# Fitting a helical minibinder to N(6)-L-threonylcarbamoyladenine synthase

How do you cover a greasy patch of protein without stranding the charges around it? That was the problem posed by this site on bacterial N(6)-L-threonylcarbamoyladenine synthase, where the helices mixed leucine, isoleucine and phenylalanine with acidic and basic side chains. Every structure and binding effect you will meet here was computed, and none was tested by experiment.

The target sequence: MAAILCIETATTNCSVALSVNGSVVAFKEDNPDGSQKGYSHAEKLHGYIEEVLKSGDLSEDKLDAIAVSKGPGSYTGLRIGVSAAKGLCFALDIPLISIATLQSLSLQVKETNAYVVPLLDARRMEVYSAVFSSEAMPNDRQDKIRETKAEILTEDSFSDYLKKGKTVFIGDGVSKFKAICQHPNAVFVEDKLPSAKQMAELSEKKFKKSDFEDVAYFEPYYLKDFIAG

The starting minibinder, 86 residues long: GEEEDFEELEEKLEELLEKYEESDKDPEEIMNEIIVEGYEIMEEFLKKRKKKDIVEAIKFMSEVLKVFLKELREFLEEIKKRRKKR

The binder met the target with its second and third helices and the loop between them. Each step made two substitutions in the running best, so keep in mind that each outcome belonged to a pair.

## Step 1: Glu43His/Ile58Phe

The computation for Glu43His/Ile58Phe gave far weaker binding than for the starting design. On the binder's second helix, Glu43 had formed salt bridges with target Arg79 and Lys86 and a hydrogen bond to Ser83. On the third, Ile58 had rested against target Glu50 and Leu53. The variant found no reliable placement, so lost charge and added bulk were only suspects.

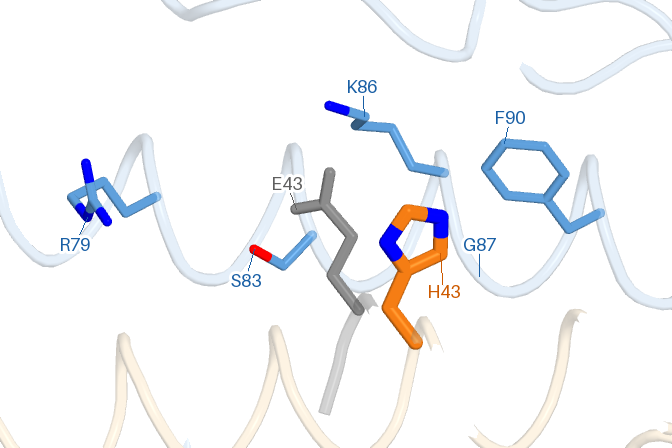
Glu43His, with the old side chain in gray, the new in orange, and target residues including Arg79, Ser83 and Lys86 in blue. These views use one predicted model apiece and draw its polar contacts as dashes; the text goes by what most predictions agree on, which may be fewer bonds.

## Step 2: Tyr39Leu/Ile58Lys

With Tyr39Leu/Ile58Lys in place, the modelled binder appeared to fall far short of the running best. Binder Tyr39, on the second helix, had lain against target Ala42, Ile80 and Ser83. No trustworthy complex emerged, perhaps because leucine covered less surface, or because lysine brought a charge close to target Leu53.

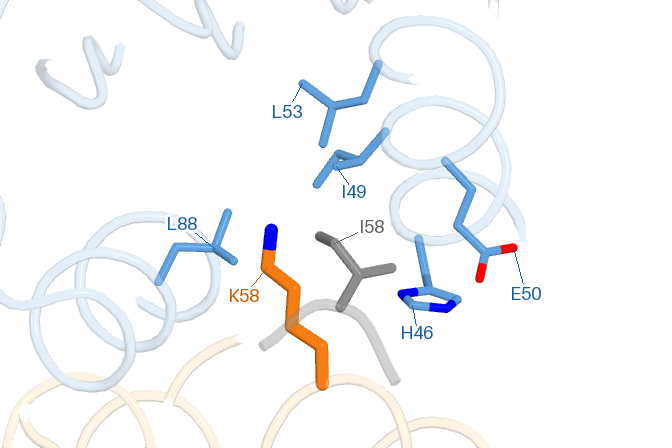
Ile58Lys laid onto the earlier design's pose, near target Ile49, Glu50 and Leu53.

## Step 3: Glu43Arg/Ile58Leu

Under Glu43Arg/Ile58Leu, predicted affinity dropped steeply, and the starting design remained the running best. Again the new contacts could not be read with confidence. Leucine only rearranged the branching of isoleucine, whereas arginine reversed the charge facing target Arg79 and Lys86, making repulsion a plausible explanation.

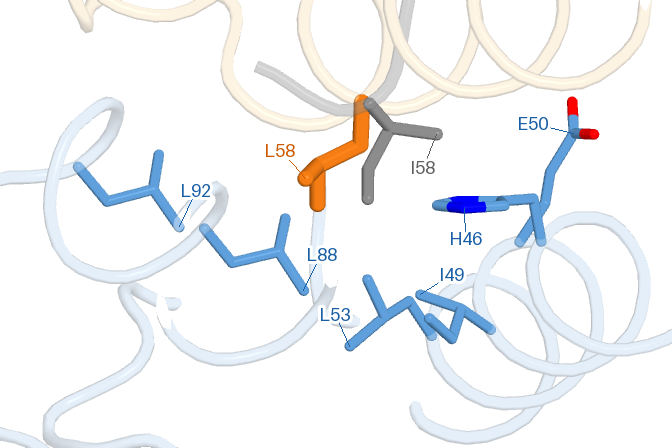
Ile58Leu among target Ile49, Glu50, Leu53 and Leu88.

## Step 4: Asn32Asp/Met61Asn

The interface with Asn32Asp/Met61Asn was predicted to be far better than that of the running best, and both substitutions were carried forward. On the third helix, Met61 had leaned on target Leu88, while asparagine only grazed His46, Gly87 and Leu88. On the second, Asp32 kept a faint contact with target Thr76 and added one with Phe226. Binder Lys51 also settled against target Ala91. A small polar side chain may have suited the neighbourhood of target His46, but these contacts hardly explained so large a gain.

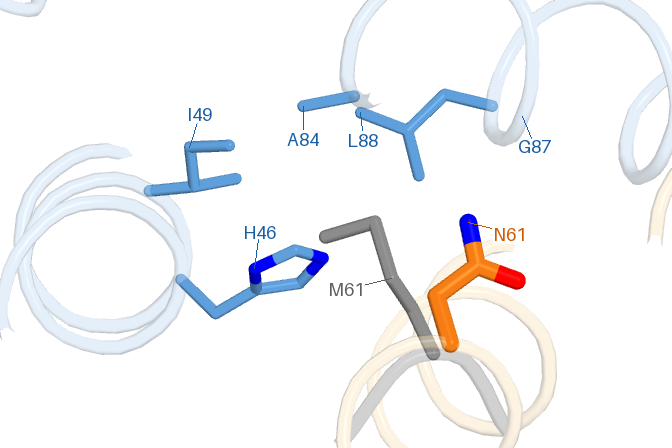
Met61Asn beside target His46, Gly87 and Leu88.

## Step 5: Tyr39Phe/Glu43Ala

With Tyr39Phe/Glu43Ala in place, predicted binding was much weaker than for the running best. Phenylalanine kept a ring against target Ile80 and Ser83, and exchanged Arg79 for Ala42 and His46. Alanine still touched target Ser83, but gave up the hydrogen bond and both salt bridges. Since the ring stayed well surrounded, the missing carboxylate seemed the likelier cost.

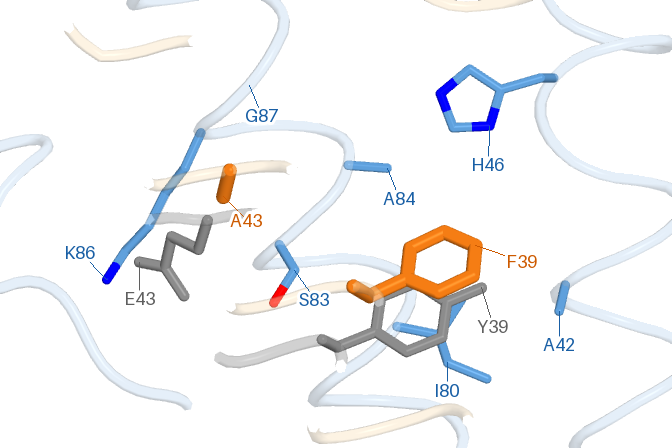
Tyr39Phe/Glu43Ala with target Ala42, His46, Ile80, Ser83 and Lys86.

## Step 6: Glu43Ala/Lys47Arg

Computed binding for Glu43Ala/Lys47Arg was far weaker. At binder position 47, arginine lay against target Phe90 just as lysine had. Alanine, however, replaced the glutamate's polar network with a glancing contact at target Gly87. The binder shifted, and its Lys50 lost a salt bridge to target Asp93, suggesting that the glutamate had helped hold the helix in register.

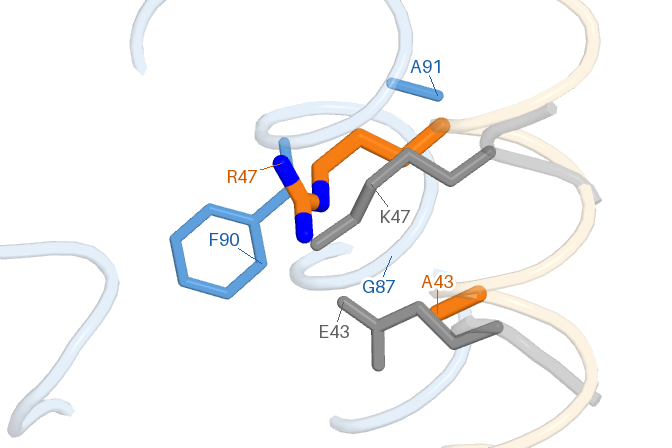
Glu43Ala/Lys47Arg near target Gly87, Phe90 and Ala91, with the old binder laid onto the new pose.

## Step 7: Glu29His/Tyr39Ile

Carrying Glu29His/Tyr39Ile, the binder was predicted to trail the running best by a wide margin. Binder Glu29 had made no lasting contact, whereas its Tyr39 had covered target Arg79, Ile80 and Ser83. The variant had no dependable pose, possibly because a short, branched side chain could not stand in for a broad ring.

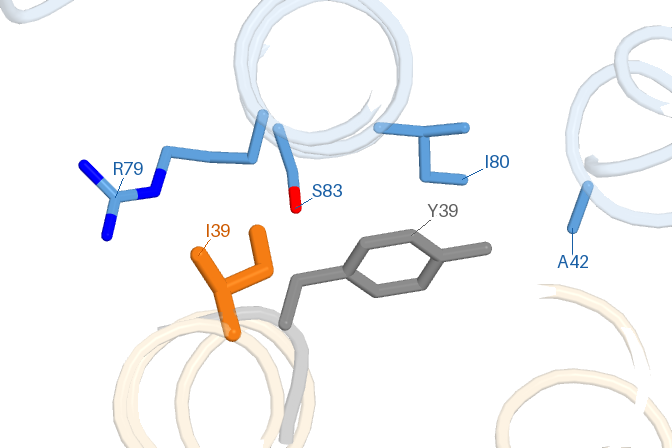
Tyr39Ile with target Ala42, Arg79, Ile80 and Ser83.

## Step 8: Leu46Ile/Ser62Ala

Under Leu46Ile/Ser62Ala, modelled affinity fell sharply. Late in the second helix, leucine had skimmed target Gly87 and Phe90, and isoleucine sat more firmly on Gly87. At binder position 62, alanine brushed target His46 as serine had. The contacts did not explain the loss.

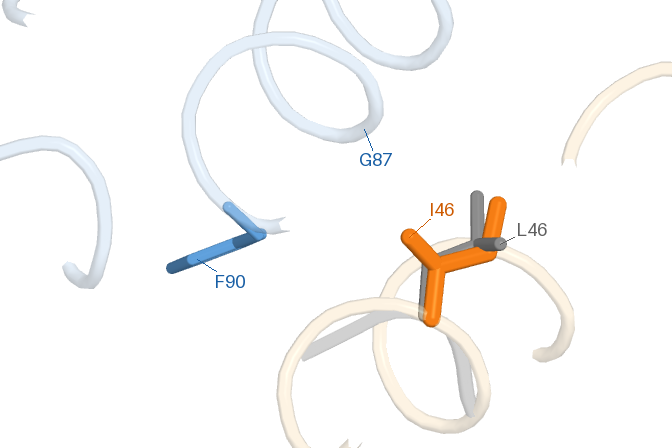
Leu46Ile beside target Gly87 and Phe90.

## Step 9: Val55Phe/Asn61Ala

For Val55Phe/Asn61Ala, the predicted interface was much worse than that of the running best. On the third helix, Val55 had scarcely reached target Ser59, while phenylalanine pressed against Leu53, Lys54 and Ser59. Binder Ala61 kept only a light touch on target His46. The pose moved, and binder Glu43 lost its bridge to target Arg79. Either the new bulk or the missing amide might have unseated the binder.

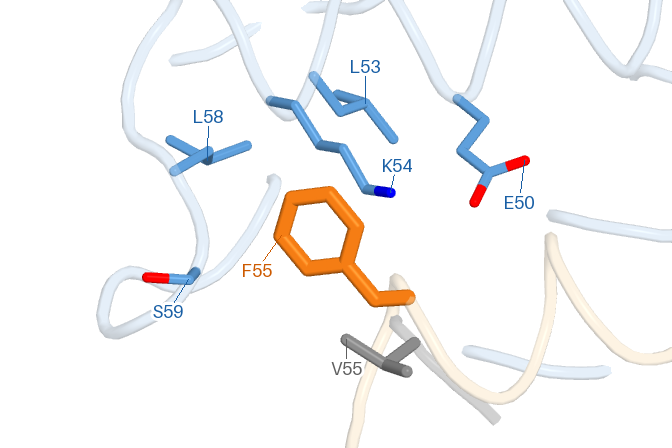
Val55Phe near target Leu53, Lys54 and Ser59.

## Step 10: Glu28Gln/Lys51Ile

With Glu28Gln/Lys51Ile in place, binding was expected to be far weaker than for the running best. Binder Glu28 had lacked a steady partner, but Lys51, in the loop, had nestled against target Ala91 and shared a backbone hydrogen bond with it. No convincing pose remained. A backbone bond needs the proper loop shape, which a beta-branched isoleucine may have disfavored.

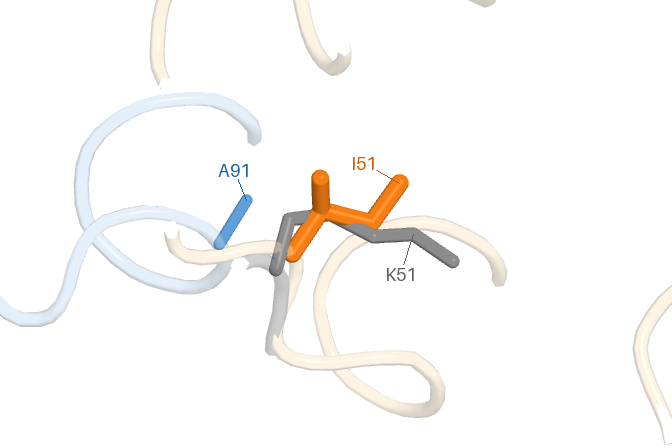
Lys51Ile beside target Ala91.

## Step 11: Glu33Val/Glu43Ala

The computation for Glu33Val/Glu43Ala returned much weaker binding, leaving the design from step 4 as the running best. Binder Glu33 had grazed target Phe226, and valine made no steady contact. Binder Ala43 scarcely reached target Ser83 and offered nothing to Arg79 or Lys86. New contacts with target Tyr39 apparently could not make up the difference.

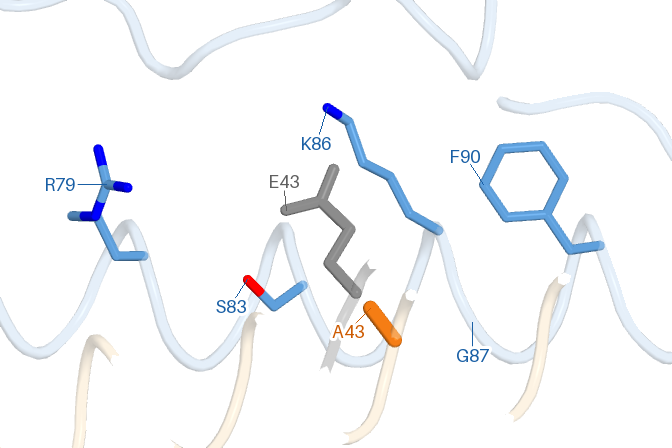
Glu43Ala facing target Arg79, Ser83 and Lys86.

## Step 12: Ala57Ile/Ile58Val

With Ala57Ile/Ile58Val in place, the modelled binder appeared to outbind the running best, and it took over that role. At position 57 of the third helix, alanine had touched target Leu92, and isoleucine reached Ala91 too. Next door, the smaller valine kept target Ile49 and Glu50 and added His46. Redistributing nonpolar bulk probably improved the fit. Farther away, binder Met31 and Ile35 gained target Tyr39, while binder Glu43 let go of target Arg79 but held Lys86 and Ser83.

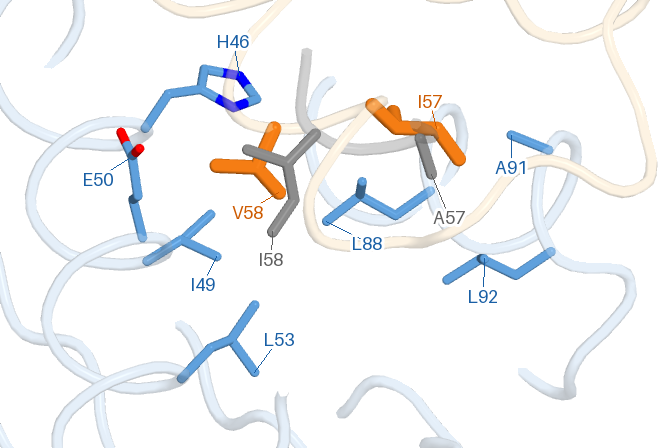
Ala57Ile/Ile58Val among target His46, Ile49, Glu50, Ala91 and Leu92.

## Step 13: Glu43Ala/Val55Tyr

Under Glu43Ala/Val55Tyr, predicted affinity moved downward, and the pair was dropped. Tyrosine reached target Leu53 and Asp61 where valine had met Ser59. Alanine forfeited the bridge to target Lys86 and the hydrogen bond to Ser83. Notice that Glu43Ala had now lost with four different companions, which implicated it without isolating it.

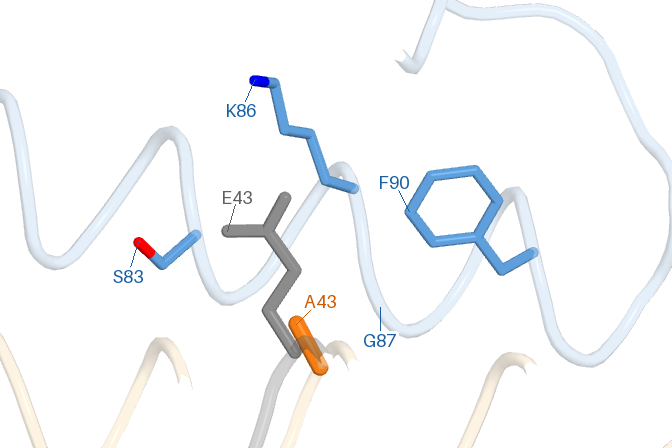
Glu43Ala with target Ser83, Lys86, Gly87 and Phe90.

## Step 14: Lys59Ala/Ser62Lys

The interface with Lys59Ala/Ser62Lys was predicted to be better, and this design became the running best. Binder Lys59 had rested on target Glu50 without a salt bridge, and alanine kept only a trace of that contact. One helical turn along, serine had just brushed target His46 and Glu50. Lysine there lay along His46, Gly47 and Glu50 and formed a salt bridge with Glu50. In effect the charge had moved, apparently to a better angle on its partner.

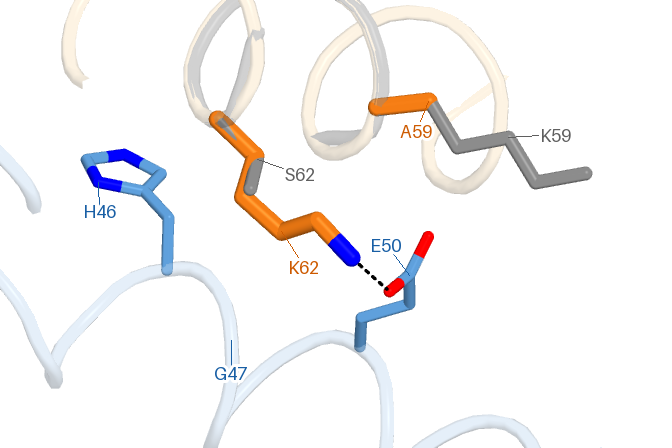
Lys59Ala/Ser62Lys beside target His46, Gly47 and Glu50.

## Step 15: Val36Ile/Arg73Gln

With Val36Ile/Arg73Gln in place, predicted binding was about the same, so the running best stayed. On the second helix, isoleucine added target Tyr75 to valine's contacts with Thr76 and Arg79. On the third, glutamine remained against target Tyr39 but lost arginine's hydrogen bond to it. A gain and a loss may have cancelled, or neither mattered much.

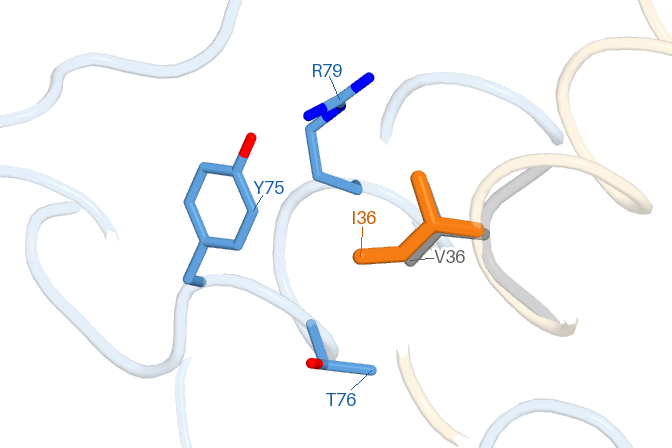
Val36Ile near target Tyr75, Thr76 and Arg79.

## Step 16: Glu33His/Asp53Asn

Computed binding for Glu33His/Asp53Asn was far weaker, and neither substitution was kept. Binder position 33 traded a faint contact with target Ala228 for one with Phe226. In the loop, Asn53 skimmed target Leu92, as aspartate had, and also Glu60. Binder Met31 and Ile35 came off target Tyr39, which may have contributed, but the local contacts left the size of the loss unexplained.

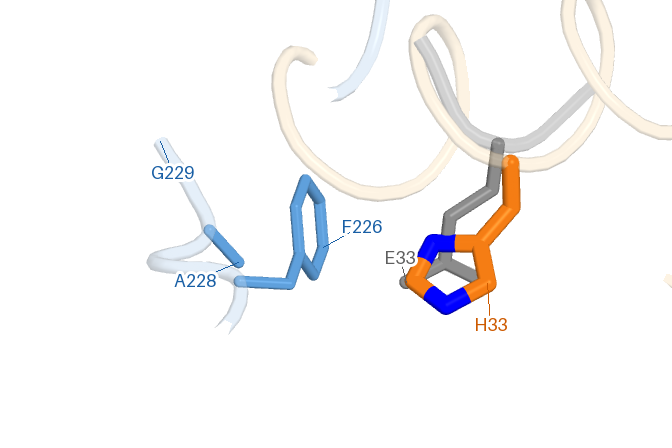
Glu33His near target Phe226, Ala228 and Gly229.

## The overall best: Asn32Asp/Ala57Ile/Ile58Val/Lys59Ala/Met61Asn/Ser62Lys

The best design combined steps 4, 12 and 14. Its interface was confidently modelled, and it was predicted to bind far better than the start.

Its sequence: GEEEDFEELEEKLEELLEKYEESDKDPEEIMDEIIVEGYEIMEEFLKKRKKKDIVEIVAFNKEVLKVFLKELREFLEEIKKRRKKR

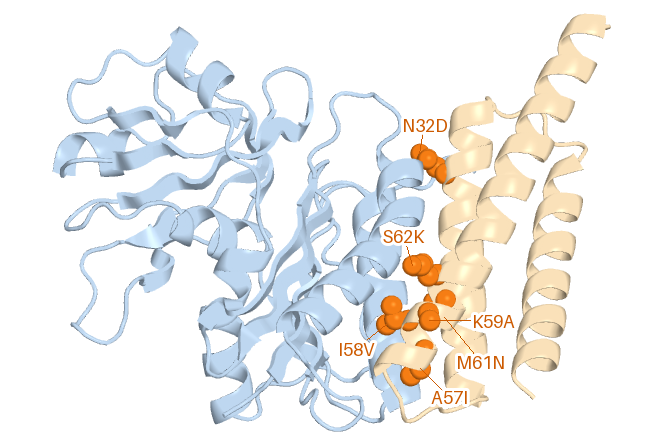
The whole final complex, with the target in pale blue, the binder in pale orange, and side chains that differ from the start as orange spheres.

So what did this target want? On the binder's second helix, the predictions favored glutamate at 43, paired with target Lys86 and Ser83, and tyrosine at 39, covering target His46 and Ile80 and hydrogen bonding to the backbone of Ala42. Nonpolar side chains at 31, 35 and 36 covered target Tyr39, Ile80 and Thr76, while binder Glu40 answered target Arg79. In the loop, the backbone of Lys51 held target Ala91.

On the third helix, they favored a larger aliphatic residue at 57 beside a compact one at 58, a small amide at 61 to hydrogen bond with target His46, and lysine at 62 to reach target Glu50.

Always with the caution that substitutions came in pairs, the predictions argued against removing the acid at binder position 43, replacing the tyrosine at 39, putting aromatic bulk at 55 or 58, or bringing isoleucine into 46 or 51. Neutralizing the acids at 33 and 53 together also fared badly, a reminder that light contact did not make a position safe to change.